The target is a bacterial tetratricopeptide repeat (TPR) protein.

Target sequence: MNKIFDPNNPIIKLCISGMELEESGNSEDAITMFHKAWHEASDDYERFIASYHIARIQKSVTDKLKWMETSLQCALKINDDNVKSAYPTLYLHIAKCYEKLGDSENAKRNYELSNSAKAAPADEGPFYHGTKADVYGKIKVQNFAKEKCRVLH

Starting minibinder sequence: MKELEELSLKEKVEIVKEFLKDDPEGLELVKEFAKEGVDKRKELALKIAKKLDPEIAKEVAKHENFMIIMPKSDILEILIDLAEKYAEKKK

Predicted structure:
């Protein structure tokens, strides 16, 4: 079931095409391609990848944060060694979003999670320790994070 | 004053080149990275990281499975953040 990082995976091909469009200055076409990848995604691996790319091309900090947190949520459901290699990047992007929003507490927390993910063994992924959702993900992410935290305790 | 993630790919390339200004081999790696497609991004990024600092190479290697699907711009952001961090430590 591990389709992540397979260049023959159709979702990966869509994301590669989107990256090439983005790099050539065709941002609108790139986001269309990433959204197509999201809508055609069949599992959490493909959703994690597609949402990461949607997030990257967002101009709104709040939209970027929403999509980065969506990507992290999908990755945490999988939590295998392949997906764990993305955690430093995902937490870093989220931290930078919170910093730009002036939310110093959540920025610091996510910078620490990013750094912890860099240092952690493969079998110890960073996970949501808090019982409270951050402000911008409260409705959708809070329920997932609370359930995940309860299970992992 | 632009944030790092708002810079163009070309602007990020120039920042990494500045860190490697005295390393002709490192400069060529960055030029090659800027031109290359998906297949070589990981290999070149790790070589550039090693030219910046052996400890940067160790940290970048933790991203290597994910780098296969990362755009050049995100890879360069990681390299720049680490290069700035390690330049501060050397002071």
């Amino acid at each position: 079931m591990n389709k992540i990082f397979d260049p023959n995976n159709p979702i990966i091909k869509l994301c590669i095409s989107g990256m090439e469009l983005e790099e050539s200055g065709n941002s609108e076409d790139a986001i269309t391609m990433f959204h197509k990848a999201w809508h055609e995604a069949s599992d959490d691996y493909e959703r994690f990848i597609a949402s990461y790319h949607i997030a990257r091309i967002q101009k709104s900090v709040t939209d970027k944060l929403k999509w980065m947190e969506t990507s992290l949520q999908c990755a945490l459901k999988i939590n295998d060694d392949n997906v764990k290699s993305a955690y430093p990047t995902l937490y870093l992007h989220i931290a930078k979003c919170y910093e730009k929003l002036g939310d110093s507490e959540n920025a610091k927390r996510n910078y620490e999670l990013s750094n912890s993910a860099k240092a952690a063994p493969a079998d110890e992924g960073p996970f949501y320790h808090g019982t409270k959702a951050d402000v911008y993900g409260k409705i959708k992410v809070q329920n997932f994070a609370k359930e995940k935290c309860r299970v992992l305790h | 004053m632009k944030e790092l993630e708002e810079l163009s790919l070309k602007e990020k390339v120039e920042i990494v080149k500045e860190f490697l200004k005295d390393d002709p081999e490192g400069l060529e790696l960055v030029k090659e990275f800027a031109k290359e497609g998906v297949d070589k991004r990981k290999e070149l990024a790790l070589k550039i990281a090693k030219k910046l600092d052996p400890e940067i190479a160790k940290e970048v290697a933790k991203h290597e499975n994910f780098m296969i699907i990362m755009p050049k711009s995100d890879i360069l952001e990681i390299l720049i953040d680490l290069a700035e961090k390690y330049a501060e430590k050397k002071k």

Every structure and outcome here comes from comparing computed models, not from measurement.

The first design carries I69V/K72R. The binder's Ile69 rests against target Phe5, Ile12 and Ile49, with a backbone hydrogen bond to His53, while its Lys72 lies against target Glu23. If these mutations were made, binding would be expected to stay about the same. Arg72 forms a salt bridge with Glu23, but the shorter Val69 no longer reaches Ile49, and binder Val38 leaves target Ile16. Gains and losses may cancel, and the starting sequence stays.

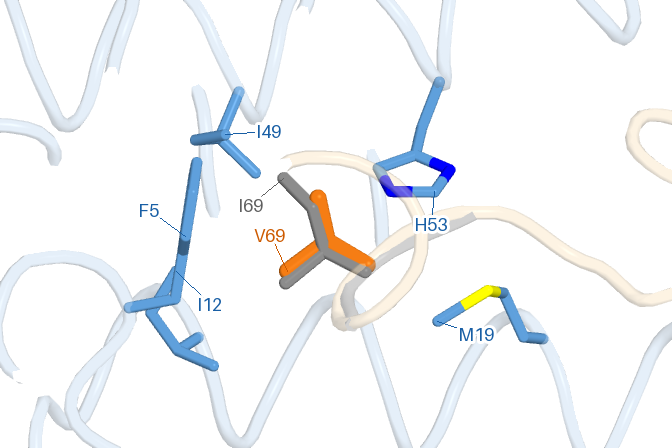
I69V is shown with the old side chain in gray, the new one in orange, and target Phe5, Ile12, Met19, Ile49 and His53 in blue. In every panel, a dashed line is a polar contact in that particular model; a bond that most other predictions lack is treated as absent in the text.

Next, I68K replaces a binder isoleucine that touches target Phe5. In this binder, the mutation is predicted to boost binding, giving a new best design so far. Lys68 still touches Phe5, while the binder shifts and loses some packing elsewhere. The contacts do not explain the gain, though lysine may suit a partly exposed site, offering a hydrocarbon stem to the ring and a charged tip to water.

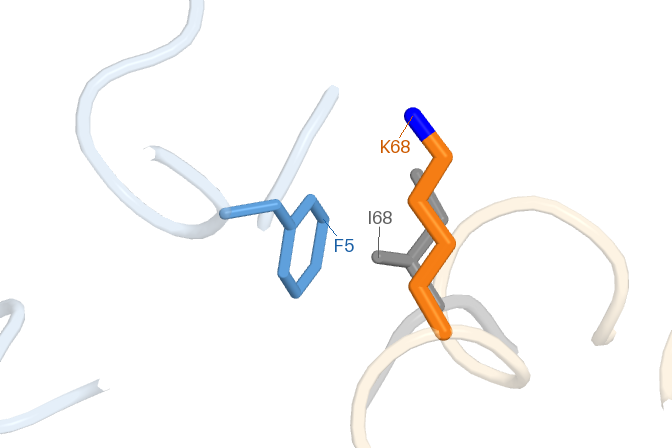
I68K is shown beside target Phe5.

H63T/I78L changes binder His63, which contacts target Pro88 and hydrogen bonds to Thr89, and binder Ile78, which has no stable contact. Carrying both, the binder is predicted to bind better than the best design so far, and the pair is kept. Thr63 only grazes the target, but in the shifted pose binder Val38 meets target Glu20, binder Asn65 regains target Phe5, and binder Lys62 hydrogen bonds to the backbone of target Lys118. Better seating may be the reason, though neither mutation can be credited alone.

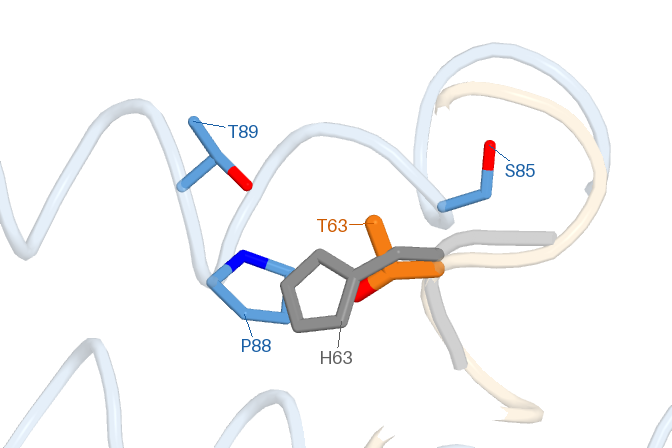
H63T is shown near target Ser85, Pro88 and Thr89, with the old binder laid onto the new pose.

E64I alters a glutamate in the binder's fourth helix that makes no lasting contact with the target. This variant's affinity is estimated to be far lower than that of the best design so far, so Glu64 stays. The pose shifts, but Ile64 makes no lasting contact either, leaving the loss unexplained. A residue can evidently matter without touching the target.

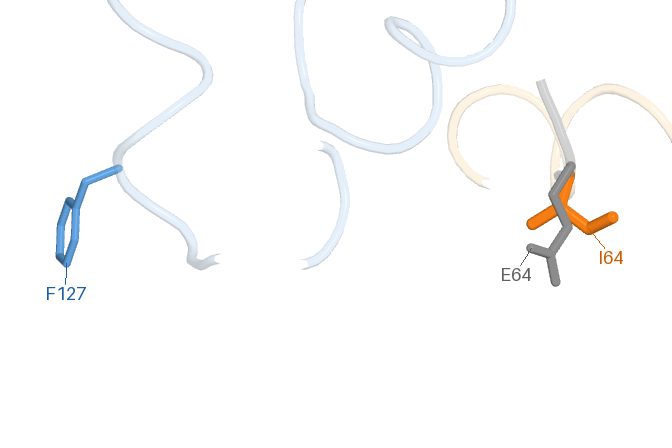
E64I is shown with target Phe127.

K89V changes a lysine near the binder's C terminus, also without a stable target contact. If it were made, predicted binding would be essentially untouched. The pose moves, but Val89 finds no partner, which suggests that this position contributes little to the interface. The mutation is not kept.

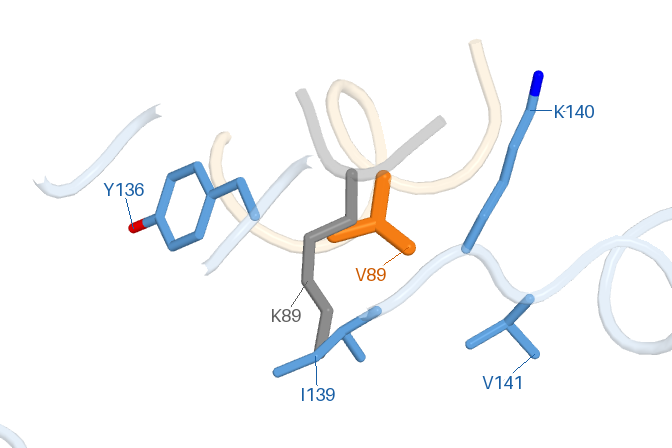
K89V is shown with target Tyr136, Ile139, Lys140 and Val141.

The next design combines E59D/N65Q/P71A. Binder Glu59 touches target Lys118, binder Asn65 touches target Phe5, and Pro71, in a binder loop, nestles against target Met19, Tyr52 and Arg56. Together, the mutations are predicted to reduce binding sharply, and they are discarded. The binder can no longer be placed reliably on the target, so there are no new contacts to interpret, and the loss cannot be traced to any one change.

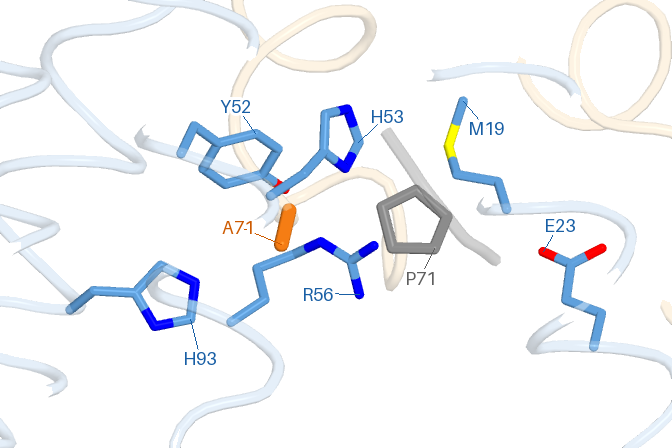
P71A is shown near target Met19, Tyr52 and Arg56, with the variant laid onto the earlier design's pose.

V38P/T63Y replaces binder Val38, which lies against target Ile16 and Glu20, and binder Thr63, which brushes target Ser85, Pro88 and Thr89. Carrying this pair, the binder is impaired in modelled binding relative to the best design so far, which stands. Tyr63 settles against Pro88 and binder Lys72 gains a salt bridge to target Glu23, but Pro38 hardly reaches Ile16 and Glu20. That looser fit may outweigh the gains in this pose.

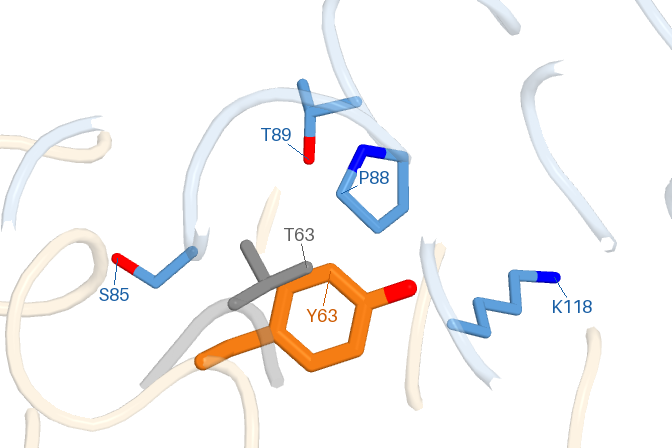
T63Y is shown with target Ser85, Pro88, Thr89 and Lys118.

F66L changes binder Phe66, which sits among target Phe48, Tyr52, Ser85, Ala86 and Thr89 and makes a backbone hydrogen bond to Ser85. The variant's affinity is estimated to fall far below that of the best design so far, and Phe66 is retained. Leu66 reaches only Ala86 and Thr89, and other contacts slip, including the hydrogen bond from binder Asp74 to target His93. Leucine is hydrophobic too, but this pocket probably needs the larger, flat ring to reach its aromatic walls.

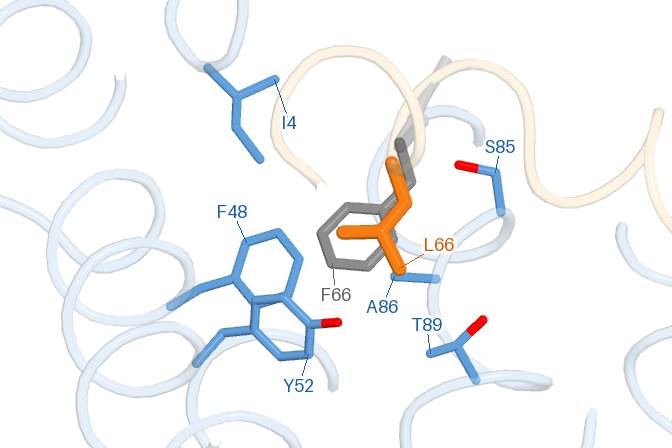
F66L is shown among target Phe48, Tyr52, Ser85, Ala86 and Thr89.

R41K exchanges binder Arg41, which forms a salt bridge with target Glu23, for another positive residue. If this swap were made, binding would be expected to change little. Lys41 merely skims target Met19, but binder Lys72 takes over the salt bridge, and binder Glu36 and Gly37 also engage Glu23. These substitute contacts may cover the loss. Arg41 stays.

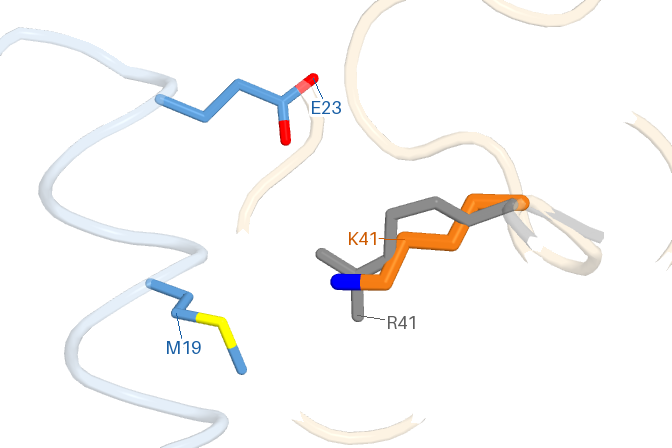
R41K is shown with target Met19 and Glu23.

In D39L/P71G/S73E, binder Pro71 starts out against target Met19, Tyr52 and Arg56, whereas binder Asp39 and Ser73 have no stable contacts. In this binder, the combination is predicted to strengthen binding, and it becomes the best design so far. Gly71 makes a backbone hydrogen bond to Tyr52, and the shifted binder adds packing with target Met19, Lys96 and Phe144. Leu39 has no firm partner, and Glu73 sits near the like charge of target Glu22. Glycine's flexibility may let the loop fit better, but its effect is not isolated.

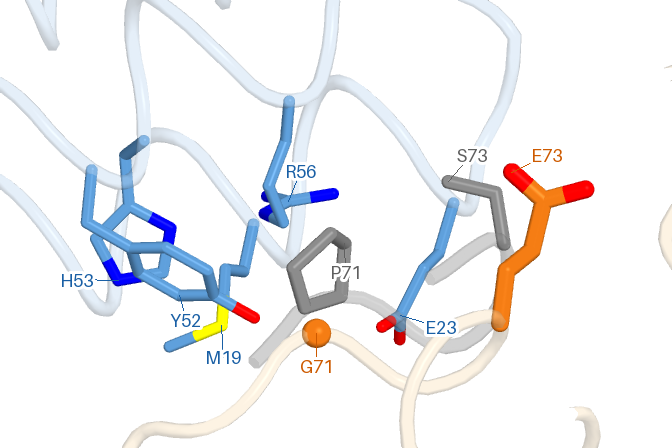
P71G and S73E are shown with target Met19, Glu23, Tyr52, His53 and Arg56.

E18Q removes the charge from binder Glu18, which lies against target Lys148 in a salt bridge. Carrying it, the binder is about unchanged in predicted binding from the best design so far, and the mutation is set aside. Gln18 holds no stable contact, so the bridge was probably worth little, as is common for ion pairs exposed to water.

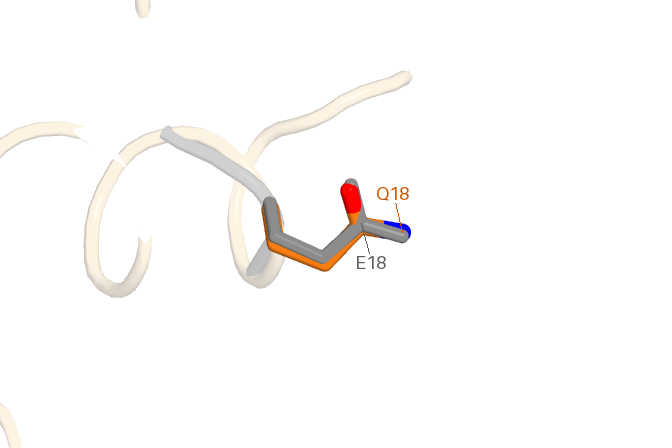
E18Q is shown with the old binder laid onto the new pose and no target residue close enough to draw.

T63Y now comes alone, at a point where binder Thr63 only brushes target Ser85. This variant's affinity is estimated to be higher than that of the best design so far, and it is carried forward. Tyr63 leans on target Pro88, binder Ile69 adds target Ile4 and Tyr52, and binder Lys72 returns to target Glu23. Aromatic rings pack well against proline, which may explain the gain. The earlier loss with this tyrosine could reflect the accompanying V38P or the different surrounding sequence.

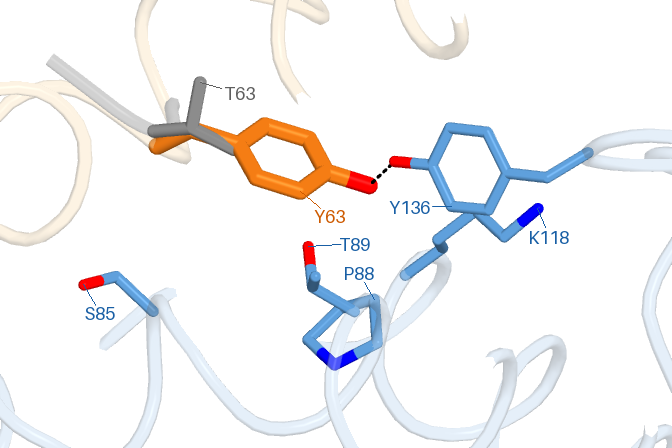
T63Y is shown with target Ser85, Pro88, Thr89, Lys118 and Tyr136.

V38P/R41W changes binder Val38, now against target Ile16 and Met19, and binder Arg41, still paired with target Glu23. In this binder, the two mutations boost computed binding, and both are kept. Pro38 contacts target Ile16, Met19 and Glu20, Trp41 covers Met19 and Glu23, and binder Leu39 now reaches Ile16. Binder Glu73 also moves away from target Glu22. Broader nonpolar packing along this target helix plausibly repays the lost salt bridge, although the credit belongs to the pair.

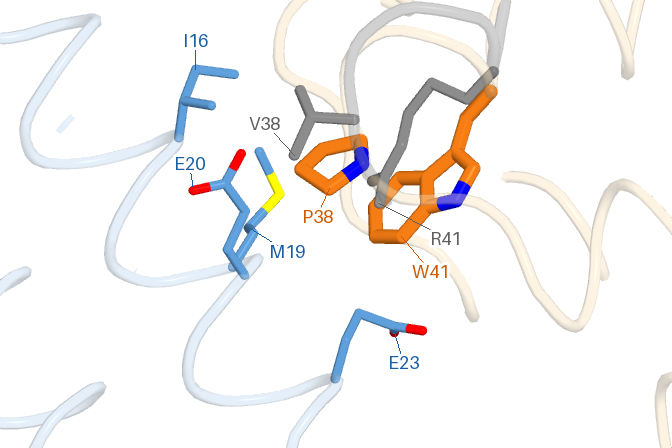
V38P and R41W are shown with target Ile16, Met19, Glu20 and Glu23.

The next design is P38G/Y63R/D74H. Binder Pro38 lies on target Ile16, Met19 and Glu20, binder Tyr63 lies on target Pro88, and binder Asp74 hydrogen bonds to target Tyr52 and His93. Carrying these mutations, the binder is predicted to be severely impaired relative to the best design so far, so none is kept. Arg63 touches target Ser85 and Pro88, and His74 preserves the hydrogen bonds, but Gly38 only grazes Glu20, and binder Lys68, Ile69 and Lys72 each give up some packing. Those losses may be responsible, though no mutation can be singled out.

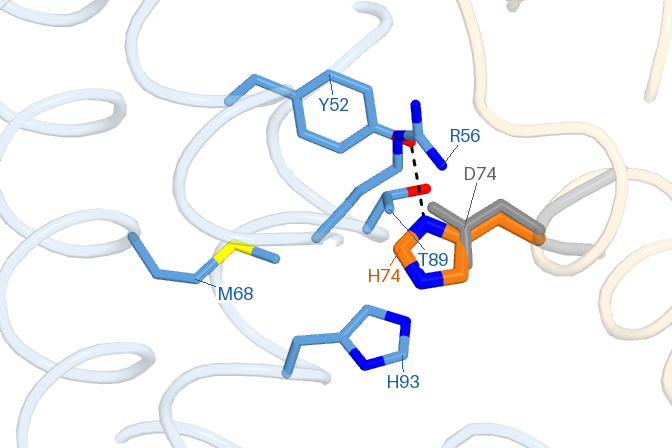
D74H is shown near target Tyr52, Arg56, Thr89 and His93, with the old binder laid onto the new pose.

I69V, on its own, shortens binder Ile69, which touches target Phe5, Ile12, Ile49 and Tyr52. The variant's estimated affinity is close to that of the best design so far, so Ile69 stays. Val69 loses Phe5 and Tyr52 but keeps Ile12, Ile49 and the backbone hydrogen bond to target His53, while binder Met70 gains target Thr89. A smaller branched side chain seems sufficient here.

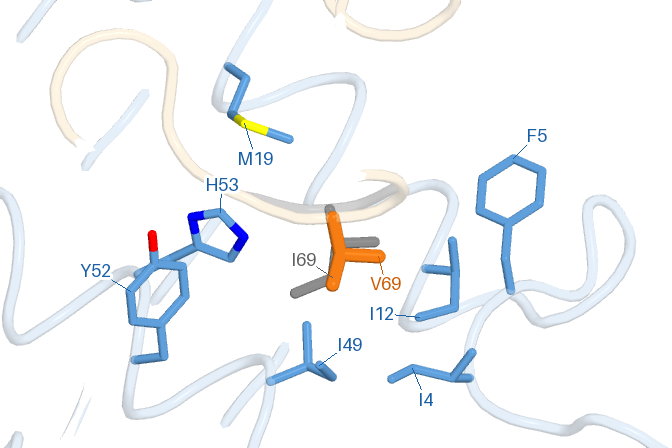
I69V is shown among target Phe5, Ile12, Ile49, Tyr52 and His53.

Y63L/M70E/G71E replaces binder Tyr63, which rests on target Pro88, and two residues of the binder loop. Met70 skims target Met19, Tyr52 and Thr89, and Gly71 hydrogen bonds to Tyr52 through its backbone. If these mutations were made, binding would be expected to suffer greatly, and they are dropped. No reliable arrangement of the complex emerges, so contacts cannot explain the loss. Removing the aromatic ring or pressing negative charges against a partly nonpolar surface could each contribute.

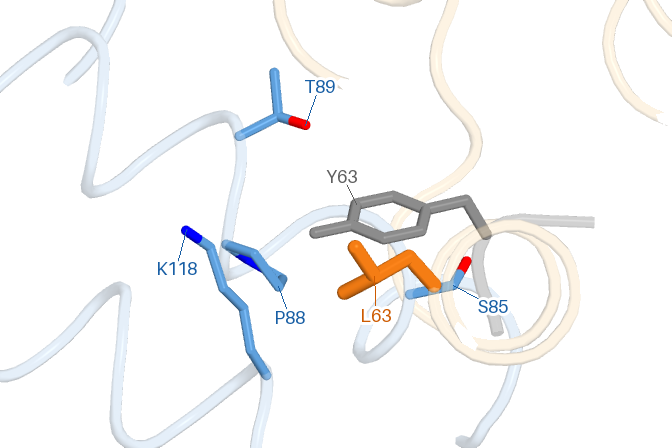
Y63L is shown near target Ser85, Pro88, Thr89 and Lys118, with the variant laid onto the earlier design's pose.

The best design overall carries V38P/D39L/R41W/H63Y/I68K/P71G/S73E/I78L. Its interface is modelled with confidence, and it is predicted to bind far better than the starting design.

Final sequence: MKELEELSLKEKVEIVKEFLKDDPEGLELVKEFAKEGPLKWKELALKIAKKLDPEIAKEVAKYENFMKIMGKEDILELLIDLAEKYAEKKK

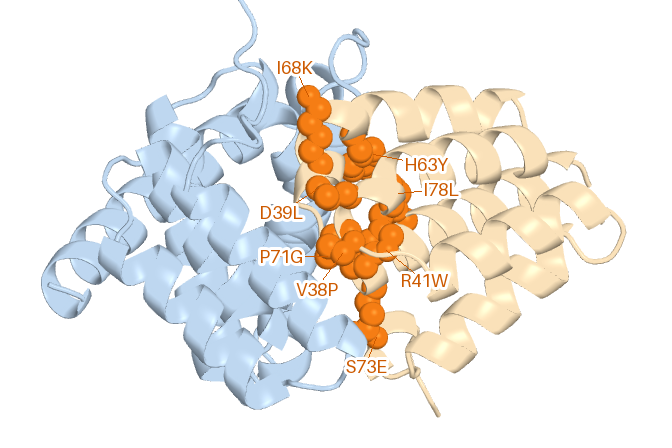
The whole final complex is shown with the target in pale blue, the binder in pale orange, and side chains that differ from the start as orange spheres.

Against this target, the predictions favor a binder anchored by Phe66, whose aromatic ring fills the pocket beside target Phe48 and Tyr52. Nearby, they favor tyrosine at binder position 63 against target Pro88, lysine over isoleucine at 68 beside target Phe5, and either isoleucine or valine at 69 against target Ile12. On evidence from combined mutations, they also favor a nonpolar patch of binder Pro38, Leu39 and Trp41 over target Ile16 and Met19, and a glycine at 71 whose backbone meets target Tyr52. Polar contacts complete the interface, though none of these is tested alone: binder Asp74 with target Tyr52 and His93, binder Glu5 with target Lys96 and Lys100, and binder Lys72 with target Glu23.

The predictions argue against shrinking binder Phe66 to leucine or replacing Glu64 with isoleucine. Less certainly, they disfavor combinations that strip packing from binder position 38 or put glutamates at 70 and 71. The salt bridges from binder positions 18 and 41 appear dispensable, and a mutation that fares poorly in one combination can still be favored in another.